The target is a bacterial YcfA-like protein with the sequence: MPSVKKILEKIERNPKNVKFHELAKVCEHYFGLPRQRGSHLIYQTPWPGDPRVNIQNKNGMAKPYQVRKALEAIKKKEEMDDDRP

The starting binder is a 123-residue nanobody (VHH) with the sequence: QLQLVETGGGLVKPGGSLRLSCVVSGFRVSTATLAWVRQAPGKELEWVSSIRGTLGIIYYEDSVKGRFTISTDNAKNTLYLQMSSLKPEDTAVYYCARNRGYDIRDISYFDHWGQGTQVTVSS

The predicted pose of the binder on its target:
């Protein structure tokens, strides 16, 4: 089973061609379980307001702009998680 | 105040080795995405390598794979580039930079840069 590290590397190499389930696995690792609304998965972030991490299944693929926002959110989350007890 | 400071450049013969260092203050290398970028004389900036601190994911431009090694020392808050099998075409000013953008290689989104260190590979 590919690790989150390997999936994230794959996504970052080609963010325009990302399978929905791969993005969902990475988002779940960073943000926990999503709410599901139809073809959308909506993840909570630890910061107030928008953007939220919202990804949509489009014929098995993630939309490129949602991939970009998820990658930015992941970097923000990583920098915030420095001093965990 | 964020700061990146490169050292370790110099003159070396083809086939030689150098180790570049980038000392970081104001943020942690352990949680950042950091990159080496170079500019050869008369050329545009060229992305060389990146590392994601948290998971240790490493990327290389094709022409340096197998010759260059990117790494970090979290205790010293320092990024390294170990260069070996150096060629004249590796001659450039080498910069370290932080990438806050989604694209690992698009240097237009790199938000903080060091001053650069000169590497010259010549007979």

The site is largely helical and draws on two stretches of the target, one including K5, L8, E9, E12 and R13, the other R68, L71, K75, E78 and E79. The nanobody's CDR2 loop lies along the first and reaches across to E78, while CDR3 mainly faces the second. CDR1 touches target K75, E78 and D82. Residues are numbered sequentially along each chain, without an antibody numbering scheme.

All structures and binding effects here are predictions, and experiments might show something different. Each round applies one or more swaps to the current lead, which at first is the starting nanobody.

## Round 1: Position 52

The swap R52->S replaces a CDR2 arginine that rests against target L8, E12 and K75 and forms salt bridges with E12 and E78. Predicted affinity falls, and the starting design remains the lead. The variant cannot be placed reliably on the target, but losing both salt bridges probably costs more than is gained by moving a positive charge away from K75.

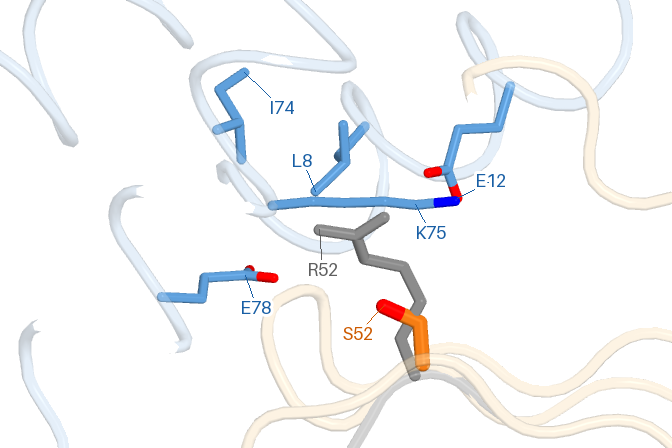
R52->S laid onto the earlier design's pose, with the old side chain in gray, the new one in orange and target L8, E12, K75 and E78 in blue. Throughout, dashed lines are the polar contacts of just the one model drawn; only those that persist from model to model count as bonds in the text.

## Round 2: Position 55

In CDR2, L55->F changes a leucine that touches target K5 and shares a backbone hydrogen bond with it. The swap is expected to enhance affinity and is carried forward. Phenylalanine keeps both interactions and also reaches target V4 and L8, suggesting that the larger ring covers this hydrophobic patch more fully. Elsewhere, binder R98 gains a salt bridge with target E79, while binder R52 packs less closely against target E12.

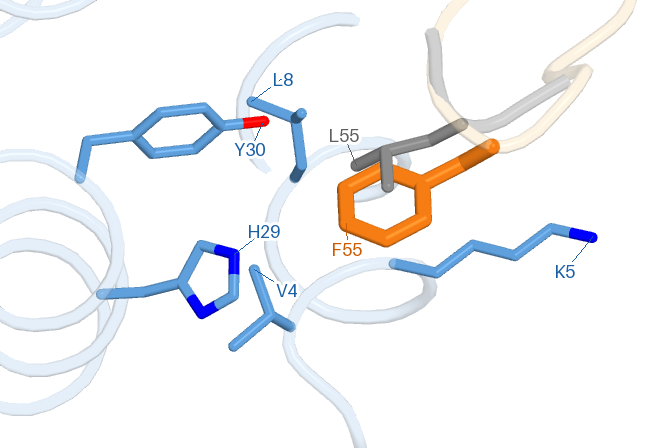
L55->F with target V4, K5, L8, H29 and Y30.

## Round 3: Position 100

R100->G removes a CDR3 side chain that lies against target E79 and forms a salt bridge with it. This is predicted to be damaging, so arginine stays. No dependable model of the complex emerges. The lost charge pair is a likely cause, and glycine may also loosen the loop.

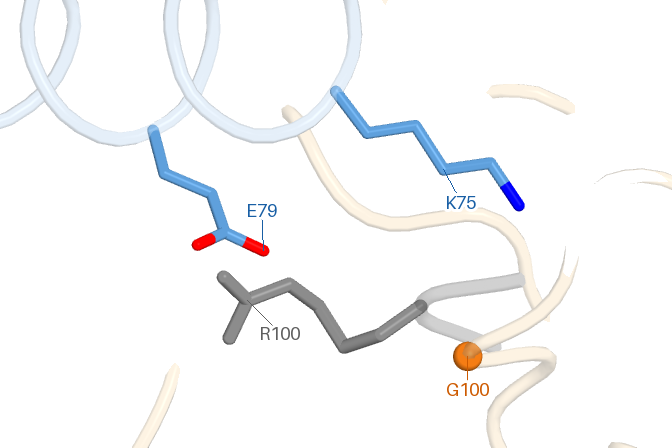
R100->G beside target K75 and E79.

## Round 4: Positions 55 and 102

F55->M + Y102->F alters two aromatic residues: F55 covers target V4, K5 and L8, and Y102 in CDR3 meets target P15, R68 and L71. Predicted affinity falls, and neither swap is kept. How this variant sits on the target is uncertain. A flexible methionine may cover the patch less well than a ring, but its effect cannot be separated here from the loss of the tyrosine hydroxyl.

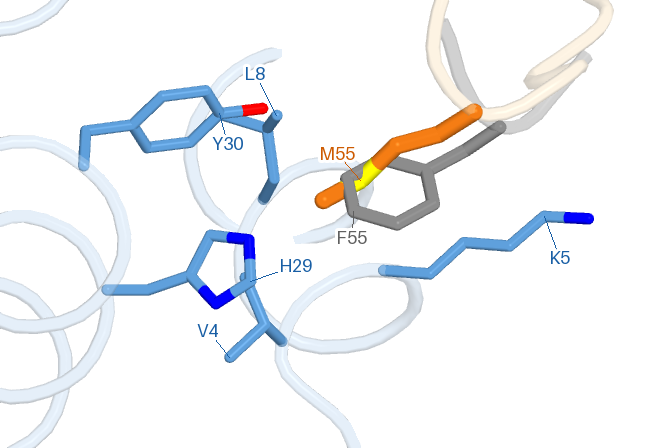
F55->M with target V4, K5, L8, H29 and Y30.

## Round 5: Positions 55 and 98

F55->L + R98->L replaces the ring over target V4, K5 and L8, together with a CDR3 arginine paired with target E79. The combination is expected to reduce affinity, and the current lead stands. L55 retains only its interactions with K5, and L98 makes no lasting contact with the target. Binder R52 regains its packing on target E12, and binder R105 hydrogen bonds to the backbone of target R13, but these gains apparently do not compensate. Either swap could contribute to the decline.

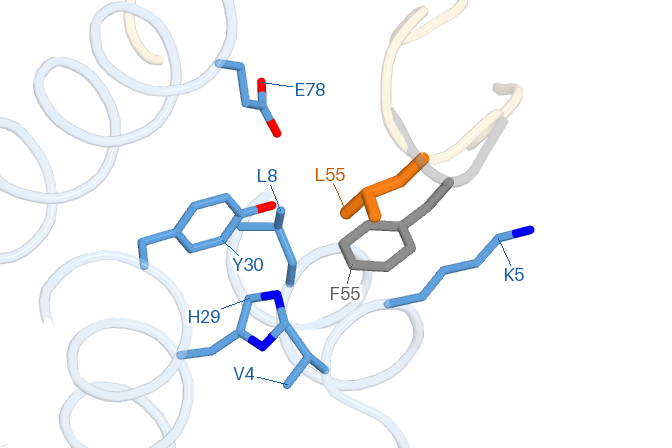
F55->L with target V4, K5, L8, Y30 and E78.

## Round 6: Positions 33 and 54

T33->S + T54->Y changes a CDR1 threonine touching target K75 and a CDR2 threonine touching target E78. Predicted affinity rises, and both swaps enter the current lead. S33 still meets K75, while Y54 keeps E78 and extends to target Y30. The added aromatic contact is a plausible source of the gain, although neither swap is tested alone.

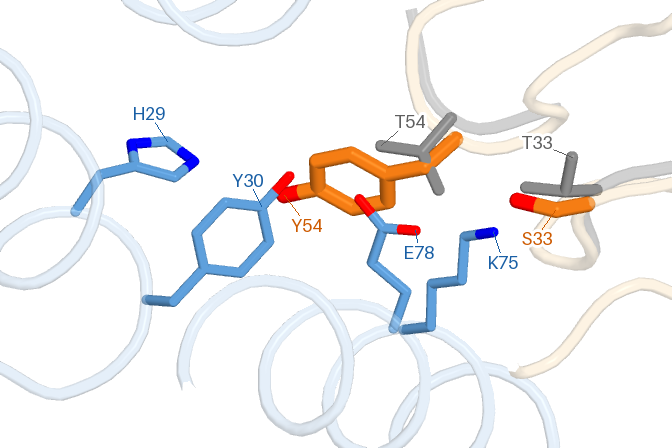
T33->S + T54->Y with target H29, Y30, K75 and E78.

## Round 7: Position 52

R52->S is now applied to the updated lead, where the arginine contacts target L8, E12 and K75 and bridges the charges of E12 and E78. Predicted affinity falls sharply, and the swap is dropped. Serine hydrogen bonds to E12 but provides neither the salt bridges nor the packing.

Its neighbours shift as well. Binder Y54 loses target Y30, binder F55 loses its backbone hydrogen bond to target K5, and binder Y59 no longer packs against E12. New hydrogen bonds link binder S33 and Y54 to target K75 and E78, respectively. The arginine therefore seems both to pair with the target's acids and to hold CDR2 in position.

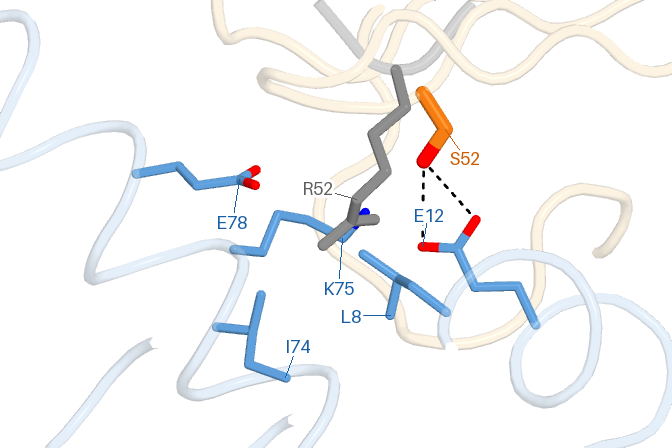
R52->S among target L8, E12, I74, K75 and E78.

## Round 8: Positions 58 and 59

I58->V + Y59->A shortens adjacent CDR2 residues. I58 only grazes target R13, whereas Y59 lies across target E9, E12 and R13 and hydrogen bonds to E12. The pair is predicted to be severely damaging and is discarded. With no reliable structure for the variant, the earlier contacts point to the missing tyrosine as the likelier cause, though a role for the valine cannot be excluded.

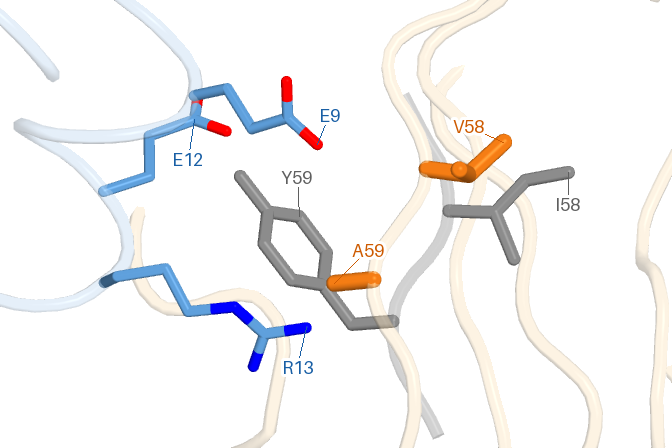
I58->V + Y59->A with target E9, E12 and R13.

## Round 9: Position 104

I104->F exchanges a CDR3 isoleucine that rests on target E12. The swap is predicted to be advantageous and joins the current lead. Phenylalanine touches the same residue, while binder R28 loses its contact with target D82. The contacts alone do not explain the gain, though a broad ring may fit better along the nonpolar part of the glutamate side chain.

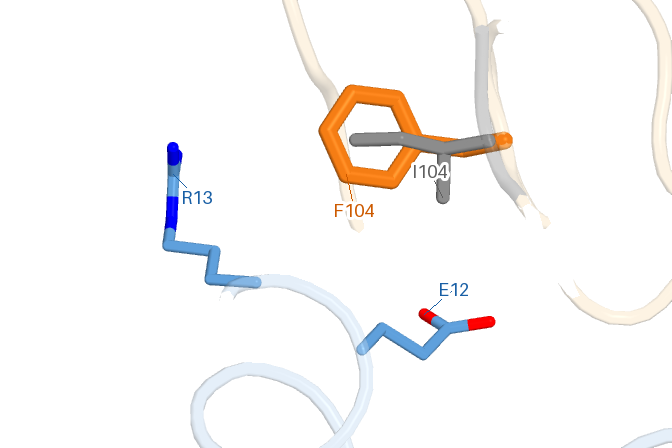
I104->F beside target E12 and R13.

## Round 10: Position 59

Y59->H acts on the tyrosine that spans target E9, E12 and R13 and hydrogen bonds to E12. Predicted affinity falls, so tyrosine is retained. Histidine hydrogen bonds to both E12 and R13 but gives up the packing. In addition, binder F55 picks up target Y30 and binder R52 loses its packing on target K75. Polar bonds alone seem a poor substitute for the surface that the larger ring covers.

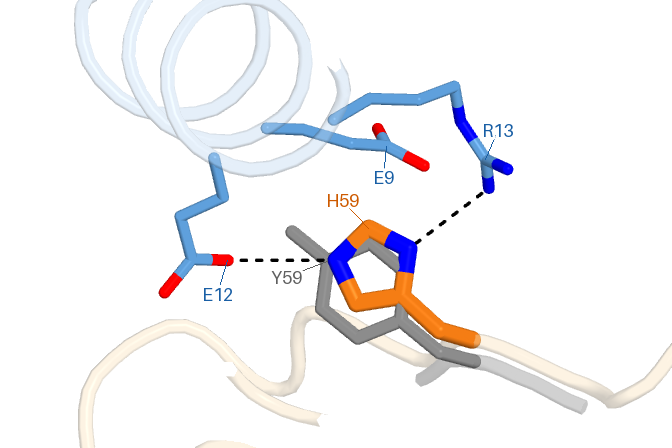
Y59->H with target E9, E12 and R13.

## Round 11: Position 102

Y102->F removes the hydroxyl from a CDR3 ring that now sits against target R68 and L71. Predicted affinity is essentially unchanged, and the lead keeps Y102. Phenylalanine preserves both contacts, and binder Y54 gains one with target R84. The hydroxyl appears dispensable, which makes F55->M the more probable cause of the decline in round 4, albeit in a different background.

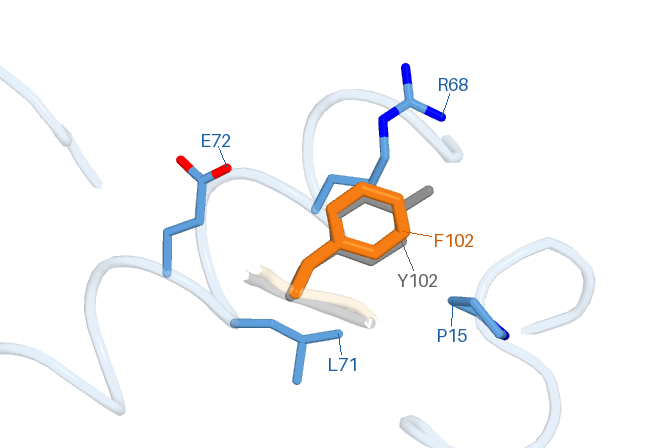
Y102->F with target P15, R68, L71 and E72.

## Round 12: Position 101

G101->Q adds a side chain where CDR3 makes a backbone hydrogen bond to target K75. It is expected to reduce affinity and is not kept. The hydrogen bond survives and glutamine finds no new partner, so the contacts leave this result unexplained.

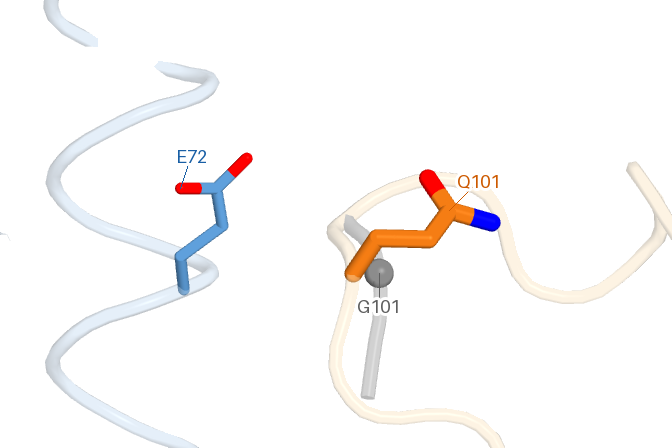
G101->Q near target E72.

## Round 13: Positions 101 and 104

G101->E + F104->N changes both the glycine bonded to target K75 and the ring lying on target E12. Predicted affinity falls steeply, leaving the current lead in place. The variant has no trustworthy modelled pose. Glutamate might be repelled by nearby target E72, and asparagine might lose the ring's packing, but the two effects cannot be told apart.

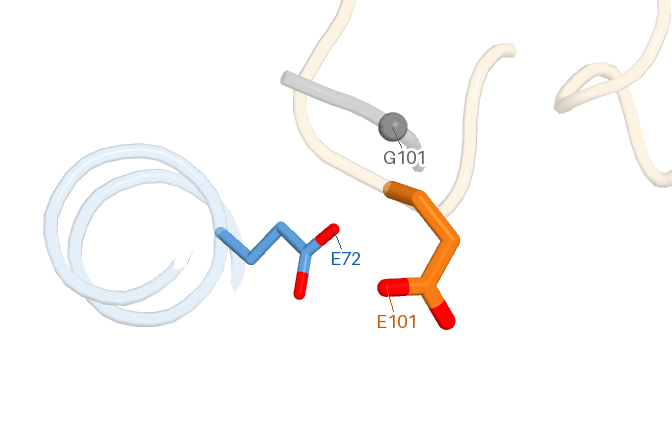
G101->E laid onto the earlier design's pose, with target E72.

## Round 14: Position 58

I58->T puts a polar residue at a CDR2 position that only brushes target R13. The swap is predicted to be tolerated without benefit, and isoleucine stays. Threonine is just as peripheral, although binder R52 loses its packing on target K75. This side chain probably contributes little to the interface.

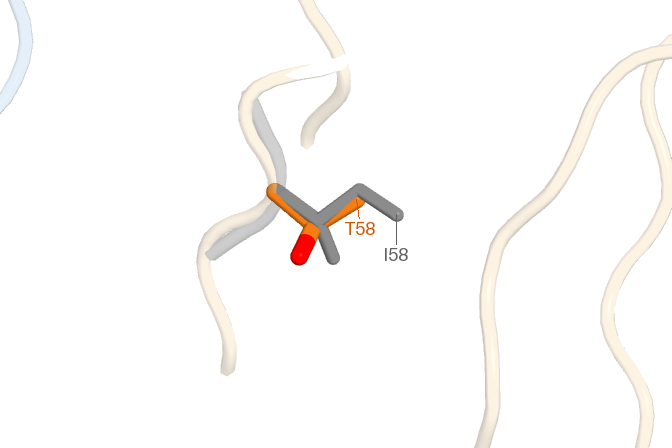
I58->T, with no target residue near enough to be drawn.

## Round 15: Position 104

F104->P replaces the CDR3 ring that leans on target E12. This is expected to reduce affinity greatly, and phenylalanine is retained. Proline scarcely reaches E12, while binder R28 regains contact with target D82. Beyond the lost packing, proline's constrained backbone may distort the loop.

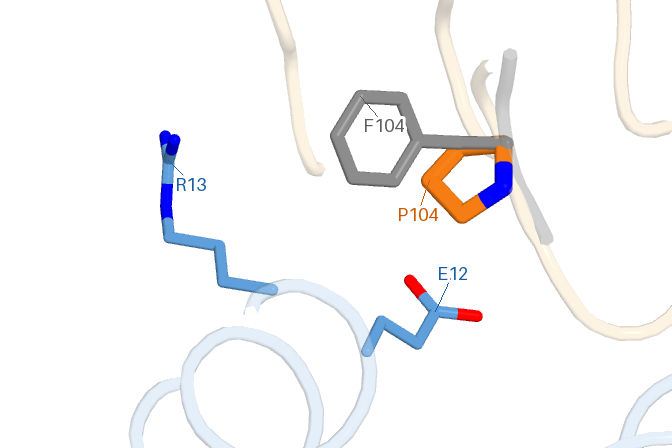
F104->P beside target E12 and R13.

## Round 16: Position 31

T31->R lengthens a CDR1 residue that makes only glancing contact with target E78, E79 and D81. Predicted affinity holds about level, and the lead does not change. Arginine does lie against target E79 and D82, with a salt bridge to D82 and a hydrogen bond to the backbone of D81. Near the end of the target chain, such interactions may only just repay the cost of desolvating and ordering the partners.

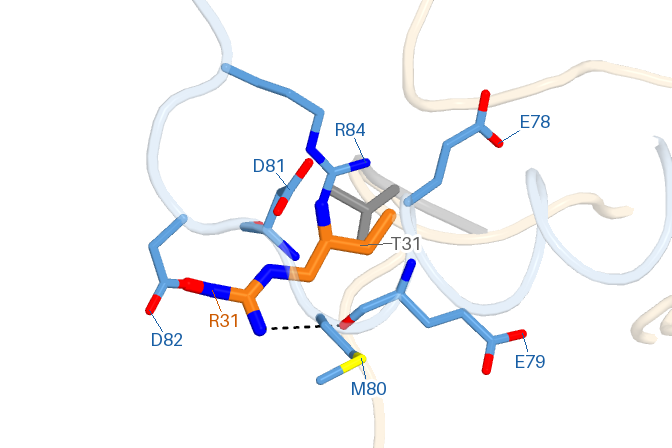
T31->R with target E78, E79, D81 and D82.

## Round 17: Position 101

G101->Y places an aromatic ring on the residue whose backbone bonds to target K75. The swap is predicted to be neutral, so glycine remains. The hydrogen bond persists, tyrosine adds no contact, and binder R100 loses its packing against target E79. Since so large a residue is accommodated, simple crowding is unlikely to explain the result with glutamine.

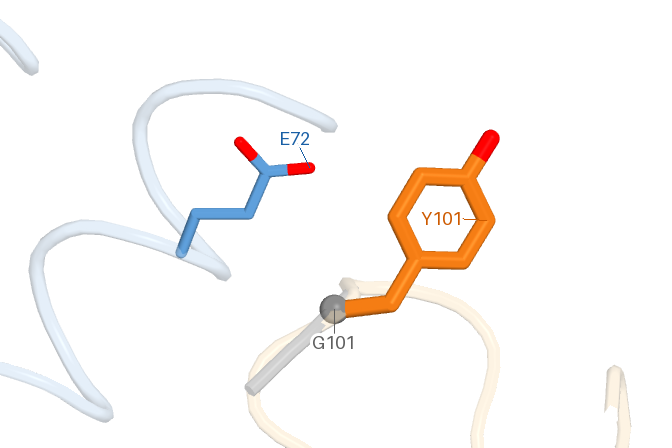
G101->Y near target E72.

## Round 18: Position 55

F55->L, this time alone, restores the original leucine in place of the ring on target V4, K5 and L8. Predicted affinity falls, and F55 is kept. Leucine holds on to K5 and the backbone hydrogen bond but misses V4 and L8. Binder R52 also loses target L8, while binder R28 regains target D82. The result mirrors round 2 and supports the inference that covering this hydrophobic patch matters.

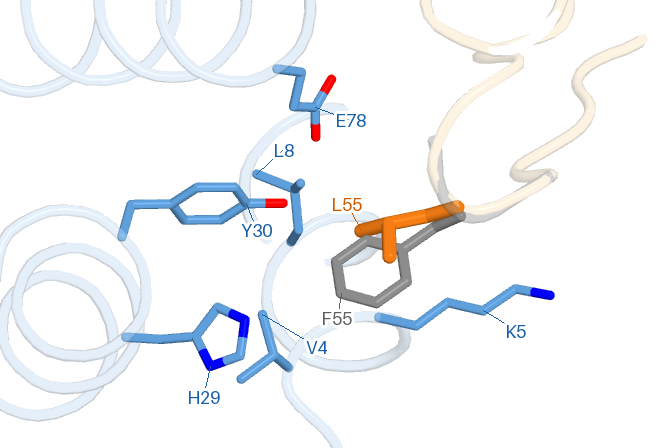
F55->L with target V4, K5, L8, Y30 and E78.

## The final design

The best design overall is the lead established in round 9: QLQLVETGGGLVKPGGSLRLSCVVSGFRVSTASLAWVRQAPGKELEWVSSIRGYFGIIYYEDSVKGRFTISTDNAKNTLYLQMSSLKPEDTAVYYCARNRGYDFRDISYFDHWGQGTQVTVSS

It carries T33->S + T54->Y + L55->F + I104->F. Its predicted affinity is far higher than that of the starting nanobody, although the modelled interface is only moderately certain.

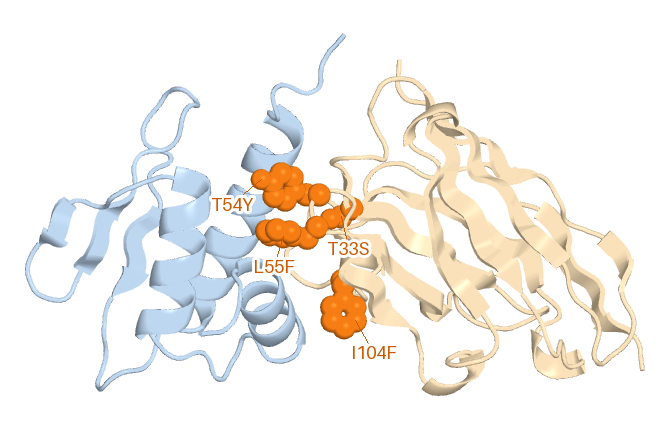
The final complex, with the target in pale blue, the binder in pale orange and the side chains that differ from the start as orange spheres.

## What the target wants from a binder

The predictions favor a binder that combines well-placed arginines with broad aromatic side chains. In CDR2, they favor arginine at 52 to pair with target E12 and E78, phenylalanine at 55 to cover target V4, K5 and L8, and tyrosine at 59 to lie across target E9, E12 and R13. Binder Y54, which reaches target Y30, is supported only jointly with binder S33. Binder I57 contacts target K5, L8 and E9 but is never varied.

In CDR3, the predictions favor arginine at 100 opposite target E79 and phenylalanine at 104 against target E12. Either tyrosine or phenylalanine serves at 102, against target R68 and L71. Binder N99 and G101 engage target K75 through the backbone, and no replacement tried at 101 improves on glycine.

The changes to avoid are those that strip the arginine from binder position 52 or 100, trade the rings at 55 and 59 for smaller side chains, or put glutamine at 101 or proline at 104. The swaps tried at the peripheral positions 31 and 58 leave predicted affinity much the same, even when a salt bridge is added. The predictions instead favor fuller aromatic packing on the target's helices, with the central charge pairs left intact.